The target is a YHS domain-containing protein from an Opitutae bacterium.

Target sequence: MNKFYYLFLILPFFNAFSAEKQILCPIFVEDEIDEEEVVEYKGFKVFMCCGTCVKEWNKNPDYYAKVAQSMKTVPQISKVDLSSVKLMFQRFCPLRNDRVVHPGSPSVTFKGHKIYFFKESDIKRKWTKDPESYFKKAREAGLLPQFDKK

Starting minibinder: DILKKKIRKLVKKLSKKGKGKNPKVKRYIEQAEKILSKPSLTSDDLAKILIILVKITKMLDPKKNKTLRSSIRPIIRQIRQRLLAN

Folding the sequences together gives this model.
């Protein structure tokens, strides 16, 4: 290869080596993908860890895509124009803090703000049994930034 | 950078706790150390470190490493929050 090809290959190789392959689920962000759990999104294949996340993605694809873009979870969609998508201040469930939430997720109103949960049953079975304790823990973990804005 | 310092302390702890004896974990620790040697970390660097820490956590027996895993997870969360911040 000539000098021009070496420079060209080196530049894409550095970028490709760092971020070209999807490893983690964009919704269960600590779980590795399963190649059989796939959605089509704007001409790209996007992979999930499980069927639950496939169903969840389809509830709000643009929102989840924007989150994934910000976290660099799904490199194949890095150039999709999602500038019109607005993200909530709260990105993760306070009880399942590795799970992304969106404006349609189950929620409660607490101390003047909505708090979003990944799983509705967790509201009744966990949150409502000790909301102050869960609230304190979630704020200390930085999971409820809507309470930190002015 | 406070987060970089926290990540470096965690990676040093992983190395000292004998996690460097597992060849797969040792290679991930070395990859993280190489990234952390940069003067500043880009968002791409943080995403790579996130993946490394998730993979190390999955390799640690949850019953034998409860305390160590509990020290990794807050760092993973802080990296995610940094990546999602404006």
């Amino acid at each position: 290869m000539n000098k021009f090809y070496y420079l060209f290959l080196i530049l894409p190789f550095f970028n490709a080596f760092s971020a070209e392959k999807q490893i983690l689920c964009p919704i269960f962000v600590e779980d590795e993908i399963d190649e059989e759990e796939v959605v089509e999104y704007k001409g790209f294949k996007v992979f999930m860890c499980c069927g639950t996340c496939v169903k969840e993605w389809n509830k709000n694809p643009d929102y989840y895509a924007k989150v994934a873009q910000s976290m660099k979870t799904v490199p194949q969609i890095s150039k999709v124009d999602l500038s019109s998508v607005k993200l909530m201040f709260q990105r993760f469930c306070p009880l399942r803090n590795d799970r992304v939430v969106h404006p349609g997720s189950p929620s409660v109103t607490f101390k003047g703000h909505k708090i979003y949960f990944f799983k509705e049953s967790d509201i009744k079975r966990k949150w409502t049994k000790d909301p102050e304790s869960y609230f304190k823990k979630a704020r200390e973990a930085g999971l409820l930034p809507q309470f930190d804005k002015k | 950078d406070i987060l970089k310092k926290k990540i470096r302390k965690l990676v040093k702890k992983l190395s000292k706790k004998g996690k460097g004896k597992n060849p797969k974990v040792k290679r991930y620790i070395e990859q993280a150390e190489k990234i952390l040697s940069k003067p500043s970390l880009t968002s791409d660097d943080l995403a790579k470190i996130l993946i490394i820490l998730v993979k190390i956590t999955k390799m640690l027996d949850p019953k034998k490493n409860k305390t160590l895993r509990s020290s990794i997870r807050p760092i993973i969360r802080q990296i995610r929050q940094r990546l999602l911040a404006n």

Every structure and outcome here is a computed prediction, and none rests on a binding measurement.

## Mutant 1

Problem: The reference, meaning the best design so far, is initially the starting binder. Suppose it carries I51K+K55I. Is it predicted to bind more poorly?

Solution: Yes, more poorly, so the reference stands. On binder helix 3, I51 packs against target I23 and L24, while K55 forms a salt bridge with target E32. The mutant cannot be placed reliably on the target. The changes put a charge against a hydrophobic patch and a hydrocarbon beside an acid, and either mismatch could be responsible.

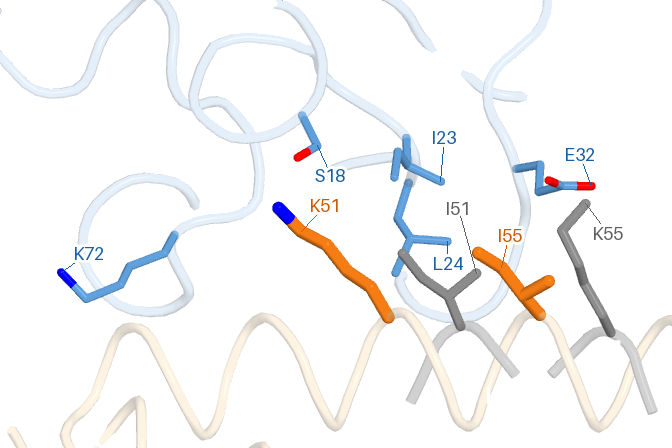
I51K+K55I near target I23, L24 and E32, with old side chains gray, new ones orange and target residues blue. Here and below, any dashes link polar atoms that lie close in one sampled model; the text goes by what most predictions agree on, which may be fewer bonds.

## Mutant 2

Problem: Assume K58E+Q81S is introduced. Is binding predicted to drop?

Solution: Yes, sharply. In the reference, K58 on helix 3 pairs with target D31 and hydrogen-bonds to the backbone of target E30. Q81 on helix 4 hydrogen-bonds to the backbone of target A141 and G142. The mutant's position is uncertain, but glutamate at 58 is probably repelled by the acidic loop, and serine may be too short to replace glutamine.

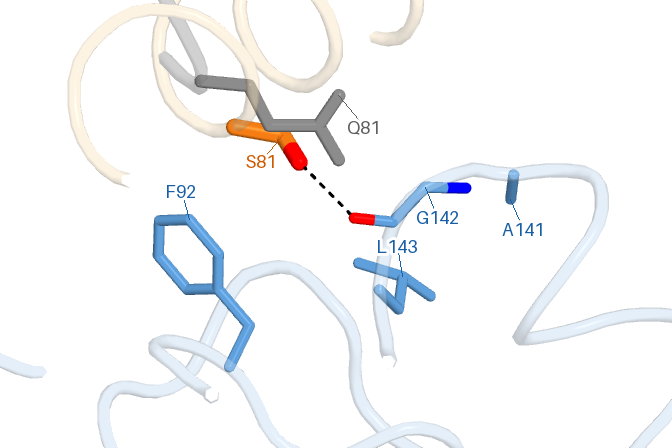
Q81S beside target F92, A141 and G142.

## Mutant 3

Problem: Is modelled binding impaired by S43P+K55P+R77K?

Solution: Yes, it is impaired, and no dependable binding mode emerges. Binder S43 ordinarily rests against target K72, K55 pairs with target E32, and R77 on helix 4 lies against target N97. Proline at 55 removes a charge pair and may also kink helix 3, since it lacks a backbone NH. The other two changes could contribute as well.

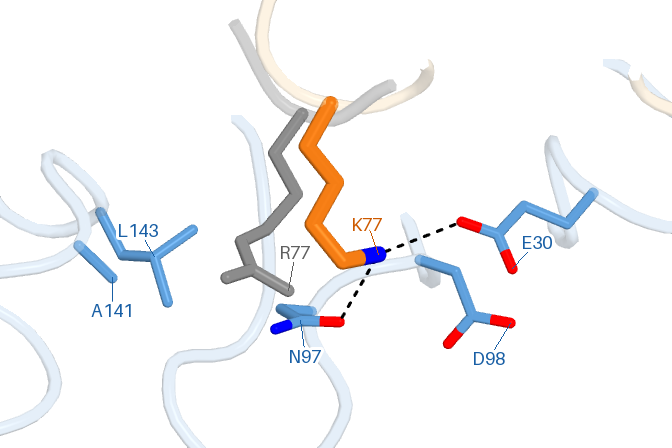
R77K near target E30, N97 and D98.

## Mutant 4

Problem: Which better describes A47H+K58A+L84A: a stronger predicted binder than the reference, or a weaker one?

Solution: A much weaker one, with no trustworthy model of the complex. Binder A47 on helix 3 sits against target K72, where histidine may be too bulky. Alanine at 58 cannot pair with target D31. Near the end of helix 4, L84 packs against target M71, R91 and F92, and alanine would probably leave that space underfilled.

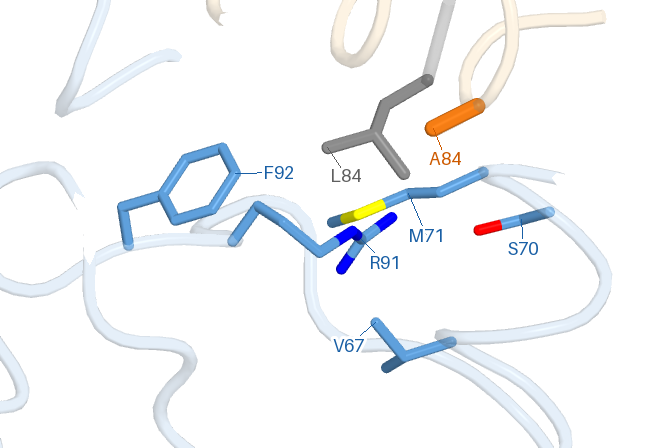
L84A among target M71, R91 and F92.

## Mutant 5

Problem: Suppose K55N+R80K is present. Is the binder expected to hold the target more weakly?

Solution: Yes, far more weakly. R80 on binder helix 4 packs against target V29 and F92, forms a salt bridge with E30 and hydrogen-bonds to the N97 backbone. The mutant's placement is unresolved. Lysine keeps the charge, but probably cannot match the several bonds of arginine's flat guanidinium group. Asparagine at 55 also gives up the charge that pairs with target E32.

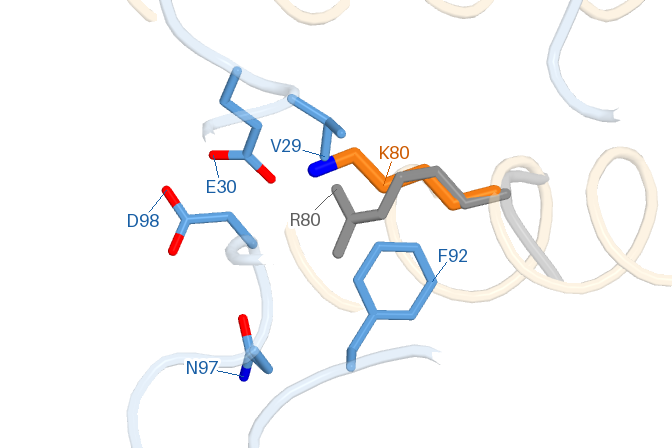
R80K, overlaid on the reference's pose, near target V29, E30, F92 and N97.

## Mutant 6

Problem: Assume V54K+L83S is introduced. Does predicted binding fall?

Solution: Yes, steeply. V54 on binder helix 3 packs against target L24 and E30, and L83 on helix 4 against target M71. Both changes replace a hydrophobic side chain with a polar one. Lost packing is a plausible cause, though the model is too uncertain to show it.

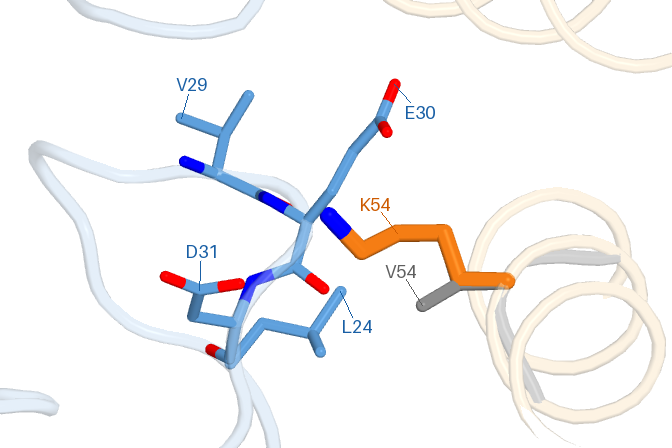
V54K, superimposed on the reference's pose, beside target L24 and E30.

## Mutant 7

Problem: Does I76W+L84E impair computed binding?

Solution: Yes, severely, and no convincing fit is found. I76 on binder helix 4 lies against target E30, where tryptophan may not have room. Glutamate at 84 might seem to suit target R91, but it would also bring a charge against M71 and F92, which probably prefer a hydrophobic neighbor.

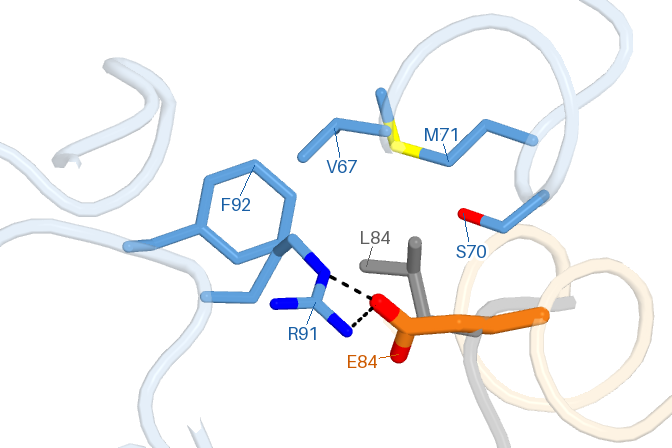
L84E among target V67, M71, R91 and F92.

## Mutant 8

Problem: Is V54A+K63R predicted to be a stronger binder than the reference, or a weaker one?

Solution: A weaker one, whose orientation on the target is in doubt. Binder K63 lies in a loop and has no lasting contact with the target. Suspicion therefore falls on V54A, which shortens the side chain that meets target L24 and E30, although that change is not tested alone.

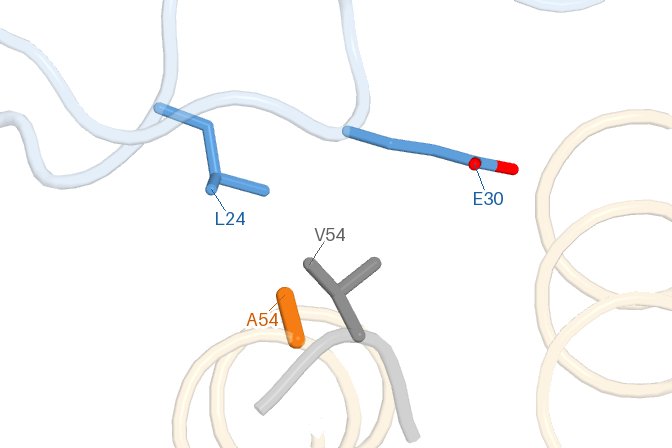
V54A next to target L24 and E30.

## Mutant 9

Problem: Suppose the binder carries R73G+R77F. Is it predicted to become a poorer binder?

Solution: No, a better one, and it becomes the reference. Both changes lie on helix 4. R73 forms a salt bridge with target E30, whereas glycine makes no stable contact. Position 77 shifts from target N97, under arginine, to F92, G142 and L143, under phenylalanine. The ring's hydrophobic packing plausibly outweighs the lost salt bridge, particularly as binder R80 still pairs with E30, but the two changes cannot be credited separately.

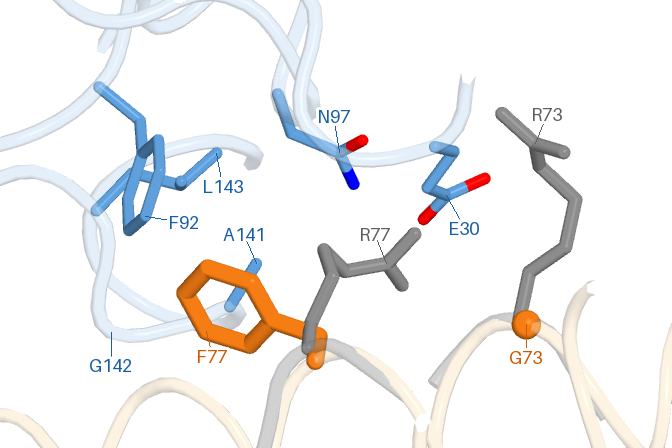
R73G+R77F with target E30, F92, N97, G142 and L143.

## Mutant 10

Problem: Assume I51P+F77K+R80M is added to this reference. Is binding expected to drop?

Solution: Yes, greatly, and the complex is no longer well defined. Proline may distort helix 3 where I51 meets target I23. Lysine replaces the ring lying against target F92 and L143. Methionine could retain some of R80's packing on target V29, M71 and F92, but cannot supply its bonds to E30 and N97.

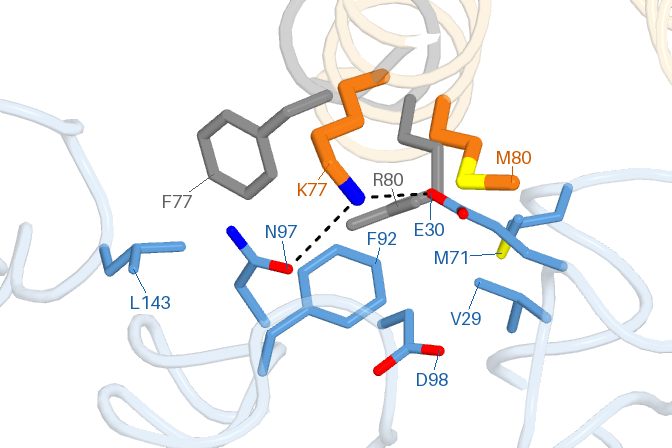
F77K+R80M near target E30, F92, N97 and L143.

## Mutant 11

Problem: Is predicted binding impaired by Q81R+L83Y?

Solution: Yes, heavily. In the reference, binder Q81 hydrogen-bonds to the backbone of target G142, and L83 rests on target M71. With no reliable structure for the mutant, the cause is conjectural: arginine may be repelled by nearby target R91, and tyrosine may crowd M71.

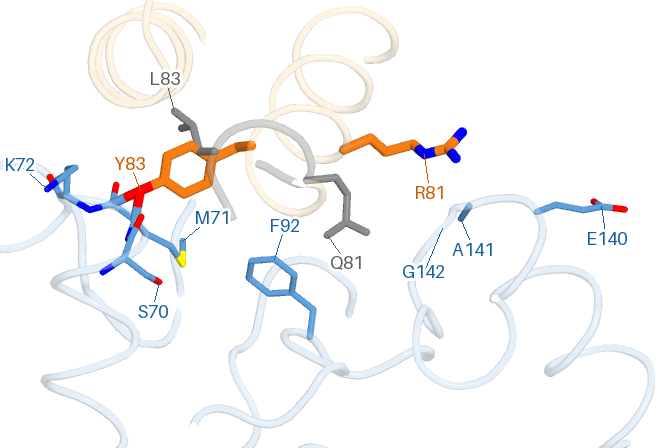
Q81R+L83Y near target M71, F92 and G142.

## Mutant 12

Problem: Which better describes S43T+V54Y in the predictions: stronger binding than the reference, or weaker?

Solution: Much weaker, with no settled placement. Threonine adds only a methyl group beside target K72, whereas tyrosine puts a large ring where valine meets target L24 and E30. Together with the lysine and alanine mutants, this suggests that binder position 54 suits a modest hydrophobic side chain, though each test includes another change.

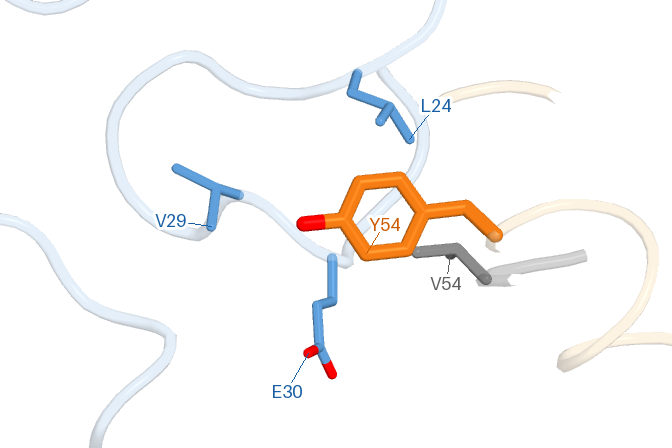
V54Y beside target L24, V29 and E30.

## Mutant 13

Problem: Suppose A47Q+K48H+I51Y is present. Is the modelled binder a poorer one?

Solution: Yes, far poorer. All three changes lie on helix 3, where A47 meets target K72, K48 only grazes target E20, and I51 packs against target I23. The larger side chains at 47 and 51 may hold the helix away from the target, but the mutant's structure is too doubtful to confirm this.

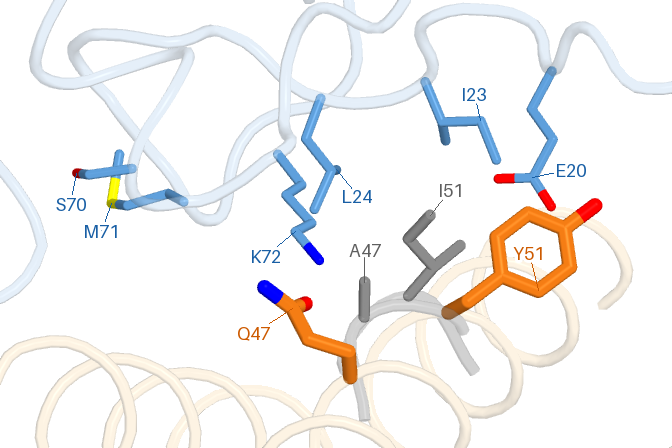
A47Q+I51Y near target I23, L24 and K72.

## Mutant 14

Problem: Assume A47D+Q81V is introduced. Is binding predicted to decline?

Solution: Yes, by a wide margin, and no credible arrangement is found. Aspartate could in principle pair with target K72, yet like histidine and glutamine it may not fit where alanine does. Valine at 81 cannot make the side-chain hydrogen bond to target G142, and its branching suits a helix less well.

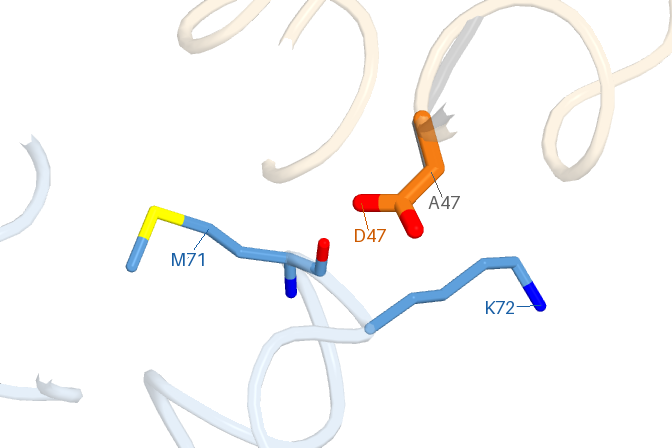
A47D, laid onto the reference's pose, beside target M71 and K72.

## Mutant 15

Problem: Is computed binding impaired by K19R+Q81E?

Solution: Not at all; it is greatly enhanced, and this mutant becomes the reference. Binder loop position 19 makes no persistent target contact with either residue. Glutamate at 81 gives up the hydrogen bond to target G142 and only brushes R91 and F92. Attraction to R91 is plausible, and serine, arginine and valine could not offer it. Still, such light contacts do not explain so large a gain, and K19R may contribute.

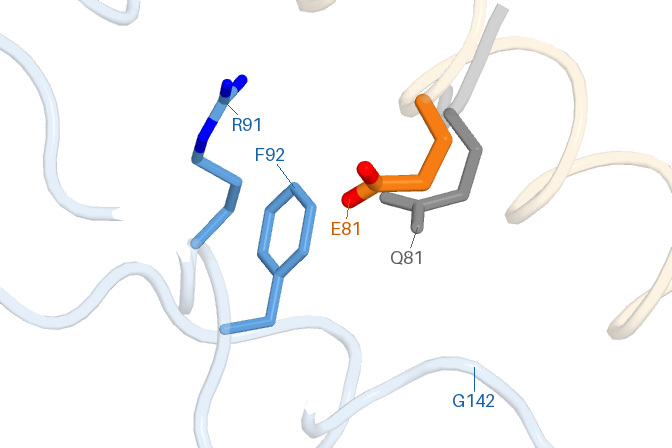
Q81E near target R91, F92 and G142.

## Mutant 16

Problem: Which better describes K4T+M59L+L84I: a stronger predicted binder than the reference, or a weaker one?

Solution: A stronger one, and all three changes are kept. Binder positions 4, on helix 1, and 59, on helix 3, have no regular target contact before or after. Isoleucine at 84 retains leucine's packing on target M71, R91 and F92, trades V67 for S70, and loses a backbone hydrogen bond to R91. Unlike alanine or glutamate, it preserves hydrophobic bulk. These contacts do not clearly account for the gain, which could also come from the other changes acting on the binder's fold.

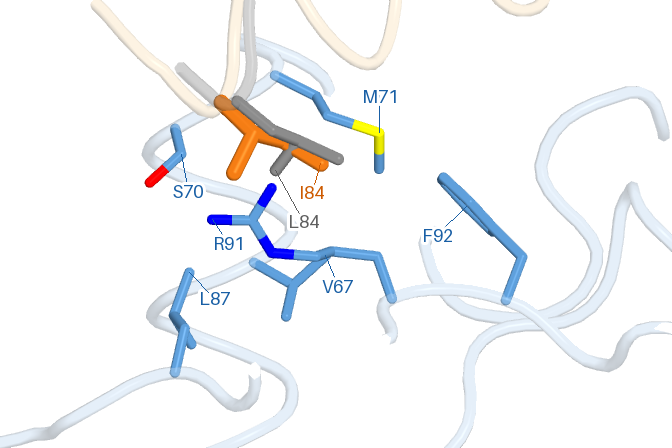
L84I among target V67, S70, M71, R91 and F92.

## The resulting design

The best design overall is mutant 16, which carries K4T+K19R+M59L+R73G+R77F+Q81E+L84I. It is predicted to bind far better than the start, and its confidently modelled interface includes a salt bridge between binder E81 and target R91.

Final sequence: DILTKKIRKLVKKLSKKGRGKNPKVKRYIEQAEKILSKPSLTSDDLAKILIILVKITKLLDPKKNKTLRSSIGPIIFQIRERLIAN

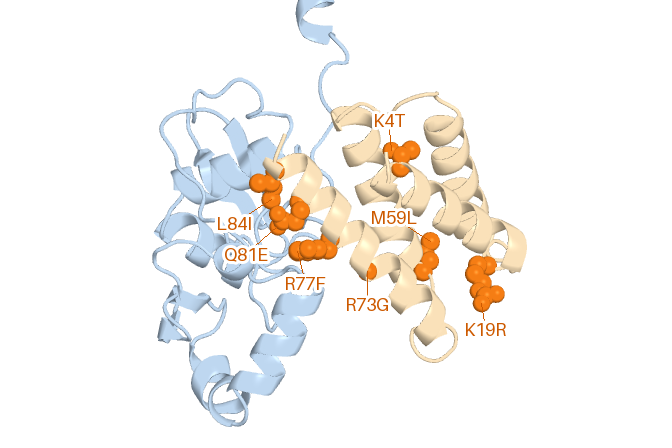
The final complex, with the target pale blue, the binder pale orange and side chains that differ from the start as orange spheres.

## What this target wants

Every mutant combines changes, so the preferences at single positions are inferences. On binder helix 3, the predictions favor a small A47 against target K72, flanked by S43 and the salt-bridging D44. They favor aliphatic I51 and V54 over target I23 and L24, and positive K55 and K58 facing target E32 and D31.

On helix 4, they favor I76 against target E30, and arginine at 80 to link E30, N97 and the surface of V29, M71 and F92. They also favor an aromatic ring at 77 against target F92 and L143, an acid at 81 near R91, and leucine or isoleucine at 83 and 84 against M71. The salt bridge from binder position 73 appears dispensable.

The predictions weigh against prolines within helix 3, larger residues at 47, aromatic rings at 51, 54, 76 or 83, and replacing K55, K58 or R80. They also disfavor small or charged side chains where the binder meets the target's hydrophobic patches.